# Antibody Fv designs against a Desulfotomaculum biotin/lipoyl attachment domain

The antibody covered a surface of strands and loops, where exposed hydrophobic side chains lay among acidic and basic ones. The target was a biotin/lipoyl attachment domain-containing protein from an unclassified Desulfotomaculum. All structures were modeled, and every binding outcome was a prediction drawn from those models rather than a measurement.

Target: MGKPVNAPMAGKILEIFVKVGDRVKKNDAIVMMETMKMNVRMFAPEDGIVKTVNVSPMENVKVNTTLITLG

Starting Fv: VH: EVKLVESGGGLVKPGGSLKLSCTASGISIRHSEMSWVRQIPEKRLEWVASIISPSYIDYPDSVKGRFTISRDNVRNILYLQMSSLRSEDTALYYCARGYALDYWGQGTLVTVSS VL: DIVMTQAAFSNPVTLGTSASISCRSTKSVLDILGIQSLYWYLQKPGQSPQLLIYQGSIRASGVPDRFSSSGSGTDFTLRISRVEAEDVGVYYCAQDVEVPWTFGGGTKLEIK

This is the structural model for those sequences.
Amino acid sequence: MGKPVNAPMAGKILEIFVKVGDRVKKNDAIVMMETMKMNVRMFAPEDGIVKTVNVSPMENVKVNTTLITLG
Amino acid sequence: EVKLVESGGGLVKPGGSLKLSCTASGISIRHSEMSWVRQIPEKRLEWVASIISPSYIDYPDSVKGRFTISRDNVRNILYLQMSSLRSEDTALYYCARGYALDYWGQGTLVTVSS
Amino acid sequence: DIVMTQAAFSNPVTLGTSASISCRSTKSVLDILGIQSLYWYLQKPGQSPQLLIYQGSIRASGVPDRFSSSGSGTDFTLRISRVEAEDVGVYYCAQDVEVPWTFGGGTKLEIK
């Protein structure tokens, strides 16, 4: 089971920049969210390989919803 | 080791065009926010373009409509297509990686002069 | 546009003592997540800029702990304790809370 990267606030997923199997580095962009009518970039907290993508574009999410997992 | 190398600078007349390249090694740029920043020698830094994805590209008004940022994720190259060049576009152009600009190239000089 | 203002020169400092460099923005750089979207860069003579501090106070990888940044909203100070000869250069602050990203005019650190 990979390490989750969770939404810090409720919002809507605008774009997912990664897919399963992608290698990412710390601070790479993984998701664009809209929250309180502002775009907020979500970044990888560490280097890793994307194990799962748990959200879809245009999906509304709550705080702590898992966006992706890294392994 | 992460390395960014800019190329494609040179002398061009006003109204001309030039395409800059930034070749990255030691890191894939596919998932990085990538930026171009320019500097008139011994003067201020000016952000000129950023790309996260084809849907998330930003420019300041000073270059919007004249400059186009793009990248080739397979070849790991960032581009800046510049057109309708003006004398005020004369600068050293840096490629920089990440939202915090944590890696910079050495720059490529663009001179726009009659 | 958010204007970032810095004095062009710091007070000259003696090696081994502390220096402070101020940055003021015309608008708060606090983002919706409560993060200070403020950055500090050093450009040593003849070199490209290098990241020192991001998100208001976080040191970039490899940056010694004698560099620190404090402040919030519109007023920030970069402090350099135990200044070394290699710290000579121009220090820029920058914001990315709103487009366009903007840099301060730079503050040159001078050694007595």

Binder residues are marked HC (heavy chain) or LC (light chain) and numbered sequentially along each chain; unmarked residues are the target's. Each design was built on and compared with the template, the best design up to that point.

## HC Ser55Arg, HC Tyr56Phe and LC Asp96Gln

Predicted binding was much stronger, and this design became the template. In CDR-H2, HC Ser55 had only grazed Glu15, whereas the longer arginine hydrogen-bonded to the Leu14 backbone. HC Phe56 kept the tyrosine's packing against Glu15, Phe17 and Met32 and added Leu14, perhaps because this largely hydrophobic patch suited a ring without a hydroxyl. The gain came although LC Gln96 in CDR-L3 gave up a salt bridge to Arg41 and HC His31 lost some contacts.

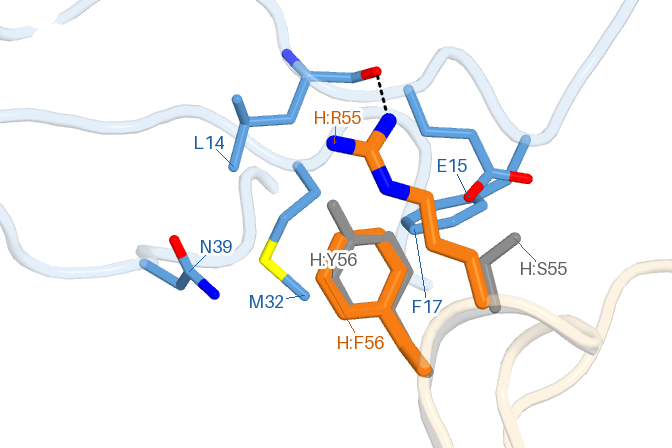
HC Tyr56Phe and HC Ser55Arg near Leu14, Glu15, Phe17 and Met32, with old side chains gray, new ones orange and target residues blue. The close-ups each come from a single predicted structure, whose polar contacts are dashed; a bond that most other predictions lack is treated as absent in the text.

## HC Ser32Ala

This substitution was predicted to improve binding and was carried forward. Both serine and alanine at this CDR-H1 position only brushed Asp28. However, neighboring HC His31 recovered its hydrogen bond to the Phe17 backbone and its packing against Val18 and Val24, so alanine may have helped seat the loop.

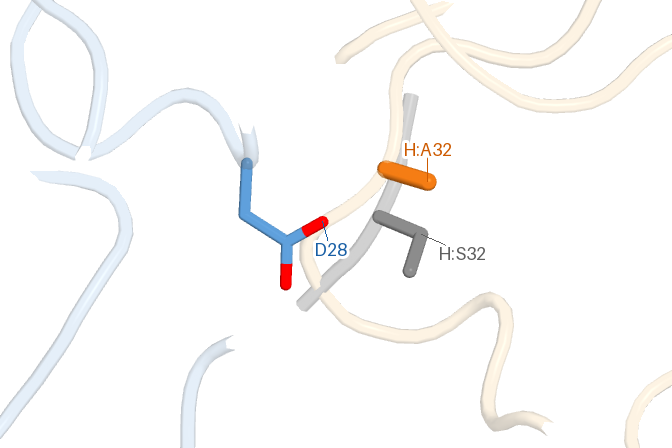
HC Ser32Ala beside Asp28.

## HC Ile27Tyr, HC Arg55His and HC Arg97Gln

The design scored below the template. HC Tyr27 in CDR-H1 packed against Lys25 and hydrogen-bonded to Asp28, but neutral HC Gln97 in CDR-H3 lost the salt bridge to that aspartate. HC His55 traded the Leu14 backbone bond for one to Glu15. The lost interactions may have outweighed the new ones.

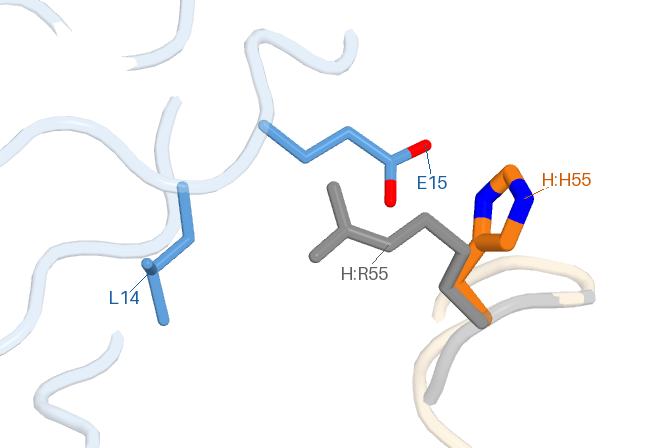
HC Arg55His with Leu14 and Glu15.

## HC Arg97Tyr, LC Ile32Thr and LC Leu33His

A large predicted loss followed. HC Tyr97 reduced the Asp28 salt bridge to a hydrogen bond. In CDR-L1, LC Thr32 kept Met38 but lost Thr35 and Met36, while LC His33 kept Pro8 and Val40 but lost Met9. Polar side chains probably suited this methionine-rich patch poorly, though their effect was not isolated.

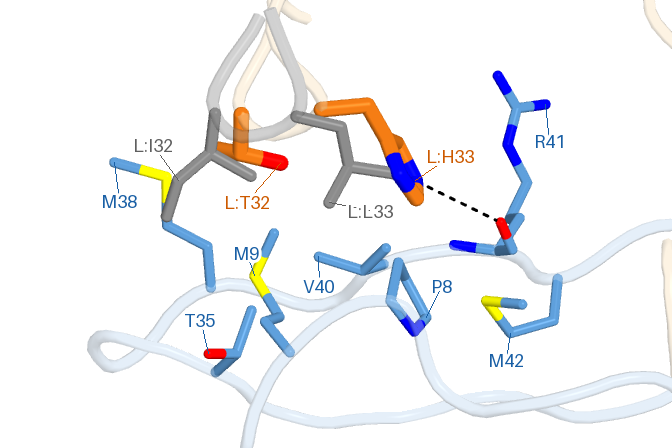
LC Ile32Thr and LC Leu33His near Pro8, Met9, Thr35, Met38 and Val40.

## HC Ser53Leu, LC Leu33Phe and LC Tyr54Trp

This design badly underperformed in silico and yielded no reliable binding pose. In the template, HC Ser53 in CDR-H2 hydrogen-bonded to Glu15, LC Leu33 lay against Pro8, Met9 and Val40, and framework LC Tyr54 skimmed Lys26 and Asn27. Every replacement was bulkier, so crowding was one possible cause.

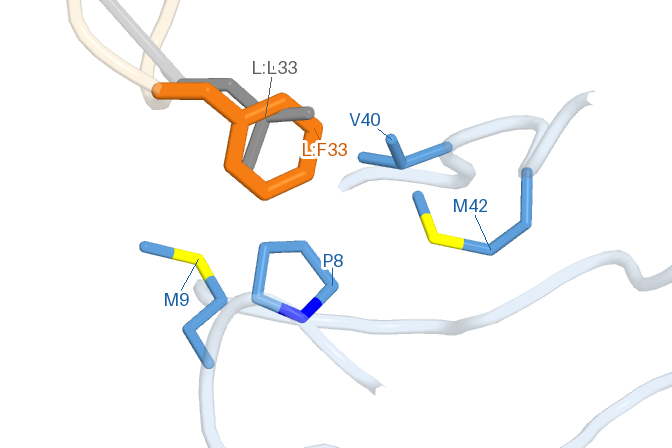
LC Leu33Phe with Pro8, Met9, Val40 and Met42.

## HC His31Asn, HC Phe56Tyr and HC Gly98Ser

Predicted binding was far weaker. HC Asn31 preserved the histidine's hydrogen bonds to Phe17, Asp22 and Ala29 but no longer packed against Val18 or Asp22. HC Tyr56 lost Leu14, and HC Ser98 in CDR-H3, like the glycine, made no lasting contact. Thinner packing may have contributed, but the contacts hardly explained so large a drop.

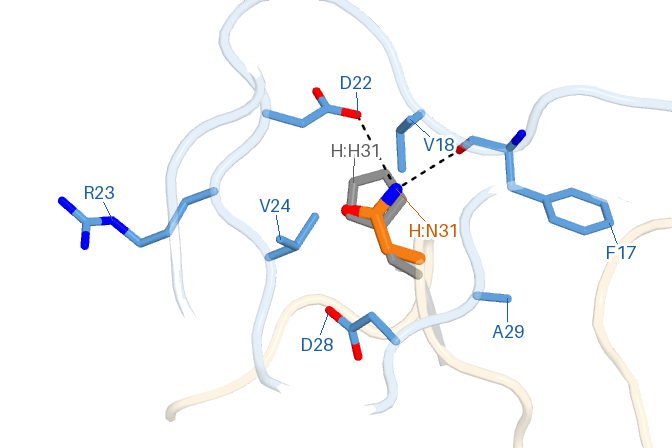
HC His31Asn among Phe17, Val18, Asp22, Val24, Asp28 and Ala29.

## HC Arg30Trp, HC Arg55Ile and LC Ile32Val

Together these were predicted to impair binding. HC Trp30 in CDR-H1 removed a positive charge near Lys19, and LC Val32 retained the isoleucine's contacts. HC Ile55 still packed against Glu15, but its hydrocarbon side chain could not hydrogen-bond to the Leu14 backbone, a plausible source of the loss.

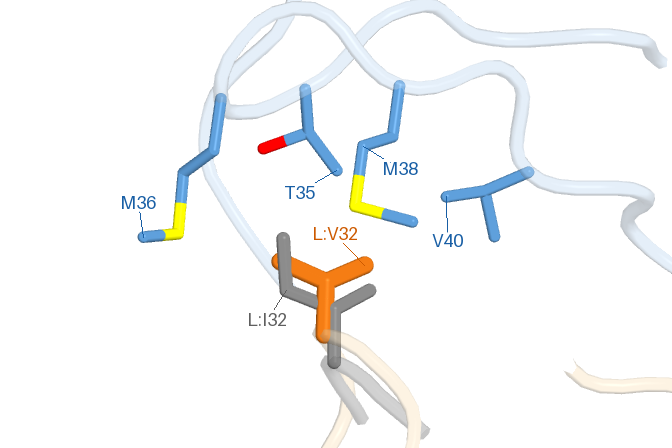
LC Ile32Val near Thr35, Met36, Met38 and Val40.

## HC Arg55Leu, HC Phe56Tyr and HC Tyr99Asn

The combination scored far below the template. HC Leu55 lost the Leu14 backbone bond and HC Tyr56 lost the packing there, releasing the CDR-H2 hold on that residue. In CDR-H3, the smaller HC Asn99 kept Phe43 and bonded to the Asn27 backbone but left Arg41. HC His31 also lost its backbone bond to Ala29.

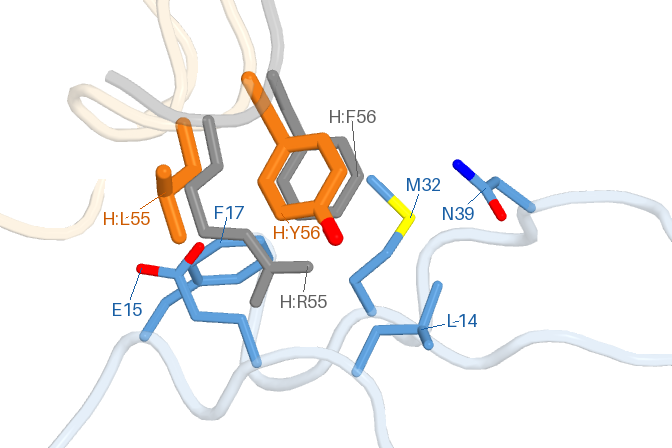
HC Phe56Tyr and HC Arg55Leu near Leu14, Glu15, Phe17 and Met32.

## HC Phe56Leu, HC Tyr99Leu and LC Ile32Gln

The predicted loss was large, and the model found no dependable pose. The substitutions removed the aromatic rings that had faced Phe17 and Phe43 and put an amide where isoleucine had met Met36 and Met38. Disturbing these separate hydrophobic patches at once may have been too much.

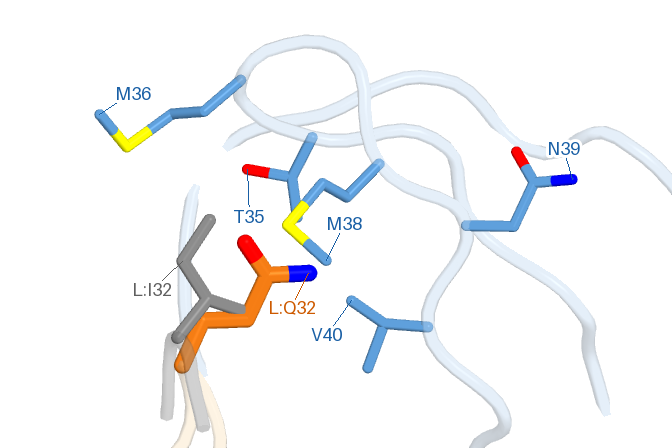
LC Ile32Gln near Thr35, Met36, Met38 and Val40.

## LC Gln96Asp

This reversion left predicted binding essentially unchanged and was not kept. Aspartate restored the Arg41 salt bridge, while HC Tyr99 shifted from Arg41 to Asn27 and LC Ile32 lost Thr35. The bridge apparently offered little net benefit, suggesting that the first design's gain came from its CDR-H2 substitutions.

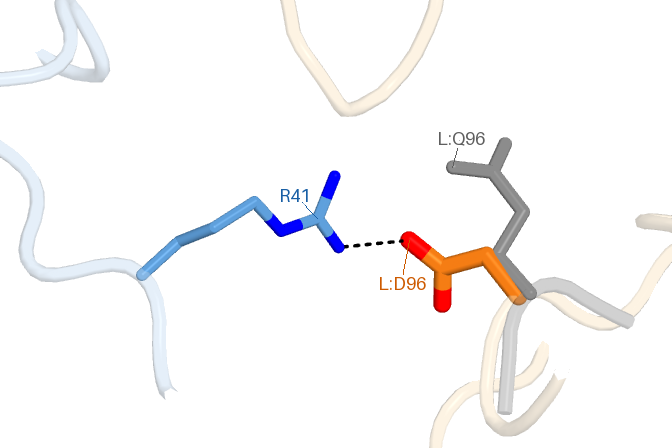
LC Gln96Asp beside Arg41.

## HC Leu101Phe, LC Gln96Asp and LC Trp101Met

This design outperformed the template in silico and replaced it. LC Asp96 again paired with Arg41. Neither HC Phe101 in CDR-H3 nor LC Met101 in CDR-L3 made stable target contact, and of their predecessors only the tryptophan had grazed Arg41. Since aspartate alone had made no difference, one or both probably helped indirectly, perhaps through packing between the loops.

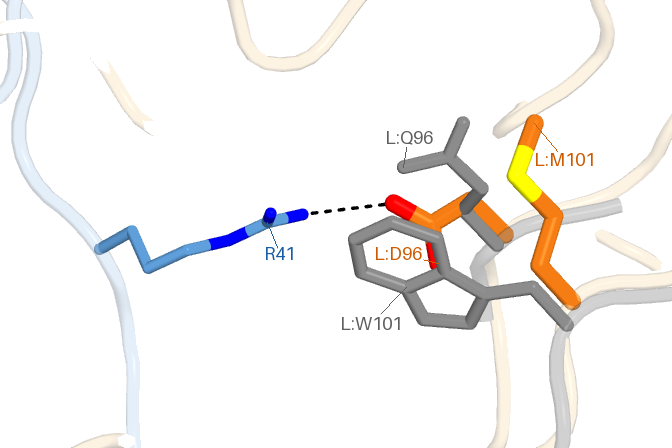
LC Gln96Asp and LC Trp101Met with Arg41.

## HC Tyr99Leu

Leucine here gave a predicted loss. It touched Asn27 and Phe43 just as tyrosine had, so the contacts did not explain the difference. The broader tyrosine may have covered that surface better.

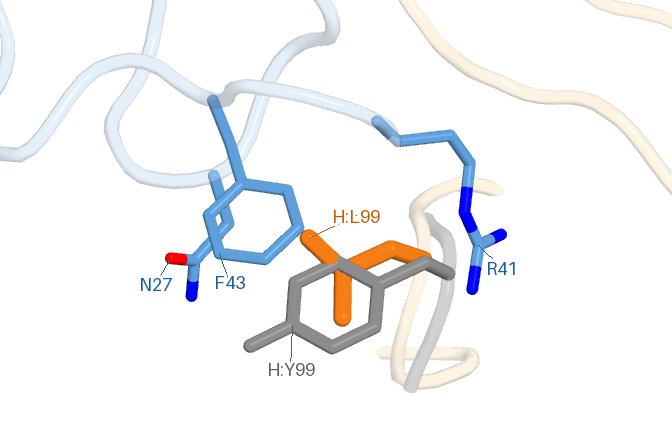
HC Tyr99Leu near Asn27, Arg41 and Phe43.

## LC Tyr54Thr

The design scored level with the template, which was retained. The shorter threonine gave up the tyrosine's faint contact with Lys26 and Asn27, suggesting that this framework position contributed little.

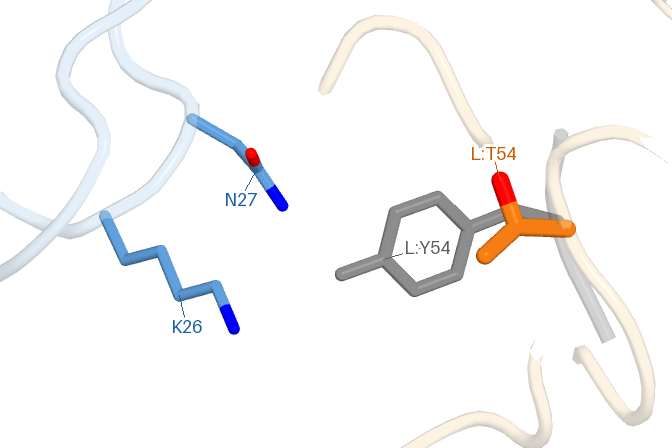
LC Tyr54Thr near Lys26 and Asn27.

## LC Ile32Leu

Predicted binding held steady, and the template kept its isoleucine. Leucine packed against the same Met36 and Met38, whose flexible side chains presumably accommodated either isomer.

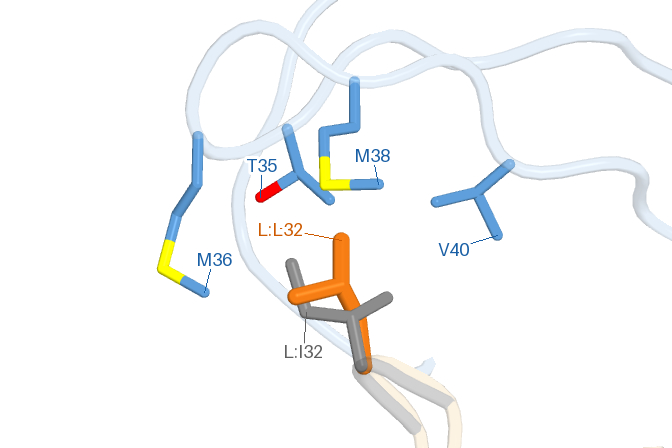
LC Ile32Leu near Thr35, Met36, Met38 and Val40.

## HC His31Lys, HC Glu33Tyr and HC Arg55Tyr

These substitutions were predicted to impair binding severely, and no credible pose emerged. They replaced the histidine that had bonded to Phe17 and Asp22, the CDR-H1 glutamate that had paired with Arg41, and the arginine that had reached the Leu14 backbone. No single one could be blamed.

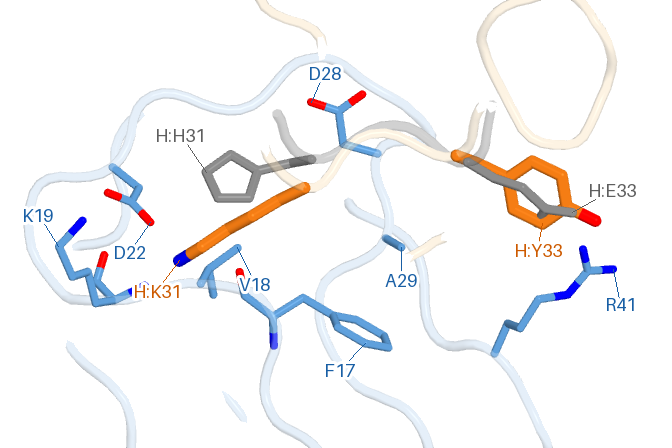
HC His31Lys and HC Glu33Tyr, laid onto the template's pose, near Phe17, Asp22, Asp28 and Arg41.

## HC Ala32Pro, HC Tyr99Met and LC Tyr54Phe

The variant underperformed in silico. HC Pro32 still only brushed Asp28, but HC His31 lost its hydrogen bonds to Phe17 and Asp22, possibly because proline constrained the loop. HC Met99 moved from Asn27 and Phe43 to Ala29 and Arg41. Closer packing of LC Phe54 against Lys26 and Asn27 and a new salt bridge from HC Arg30 to Asp22 did not compensate.

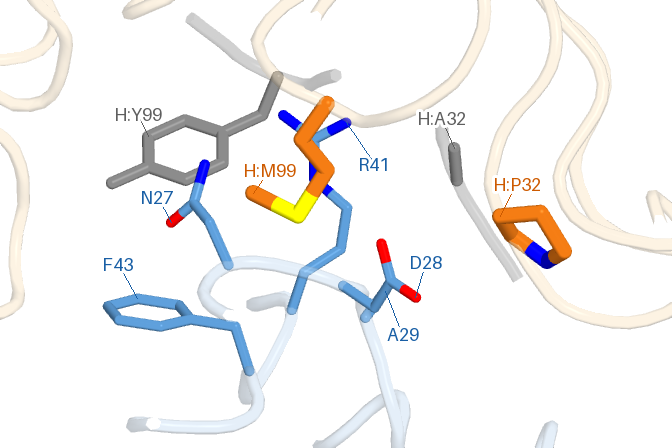
HC Tyr99Met and HC Ala32Pro near Asn27, Asp28, Ala29, Arg41 and Phe43.

## HC Glu33Asn, HC Ile52Thr and HC Tyr99Phe

Predicted binding was weaker. HC Asn33 replaced the Arg41 salt bridge with a neutral hydrogen bond. HC Thr52 in CDR-H2 kept its packing against Phe17 and Arg41 and added a bond to the latter, while HC Phe99 retained the tyrosine's contacts. The lost charge pair was a plausible but unisolated cause.

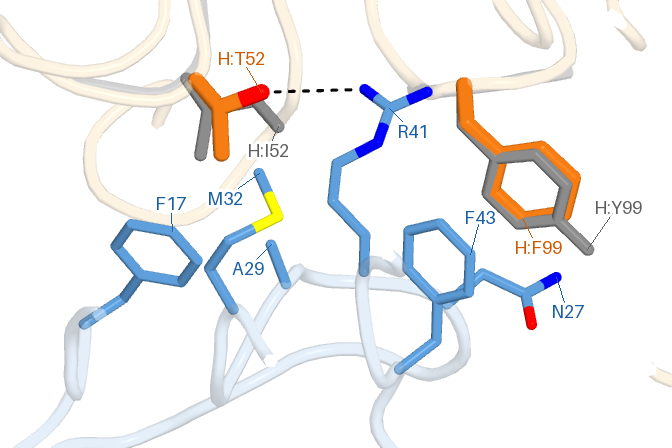
HC Ile52Thr and HC Tyr99Phe near Phe17, Asn27, Arg41 and Phe43.

## Final design and target preferences

The best design carried HC Ser32Ala, HC Ser55Arg, HC Tyr56Phe, HC Leu101Phe and LC Trp101Met, with LC Asp96 restored. Its interface was confidently modeled, and its predicted binding was much stronger than that of the starting Fv.

Final Fv: VH: EVKLVESGGGLVKPGGSLKLSCTASGISIRHAEMSWVRQIPEKRLEWVASIISPRFIDYPDSVKGRFTISRDNVRNILYLQMSSLRSEDTALYYCARGYAFDYWGQGTLVTVSS VL: DIVMTQAAFSNPVTLGTSASISCRSTKSVLDILGIQSLYWYLQKPGQSPQLLIYQGSIRASGVPDRFSSSGSGTDFTLRISRVEAEDVGVYYCAQDVEVPMTFGGGTKLEIK

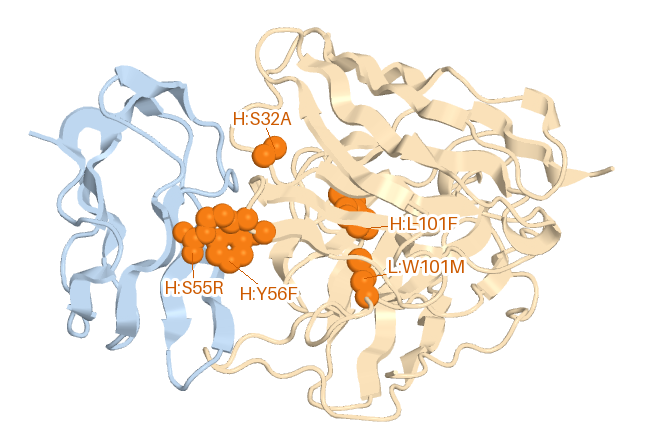
The final complex, with the target pale blue, the binder pale orange and side chains that differ from the start as orange spheres.

The predictions favored a long hydrogen-bond donor reaching the Leu14 backbone (HC Arg55), with a nonpolar ring against Leu14, Phe17 and Met32 (HC Phe56). They also favored HC His31 bonded to Phe17 and Asp22 with a small alanine beside it, and HC Tyr99 over Asn27 and Phe43. The best models matched charges, with HC Arg97 at Asp28 and HC Glu33 at Arg41, while the extra bridge from LC Asp96 added little alone. Aliphatic side chains at LC 32 and LC 33 covered the methionine-rich patch, and HC Phe101 and LC Met101 appeared useful as a pair despite lacking target contacts.

The predictions disfavored neutralizing HC Glu33 or HC Arg97, placing polar residues on the methionine patch, putting proline at HC 32, and replacing HC Arg55, HC Phe56 or HC Tyr99. Of these, only HC Tyr99Leu was tested alone, so the rest remained inferences from combined substitutions.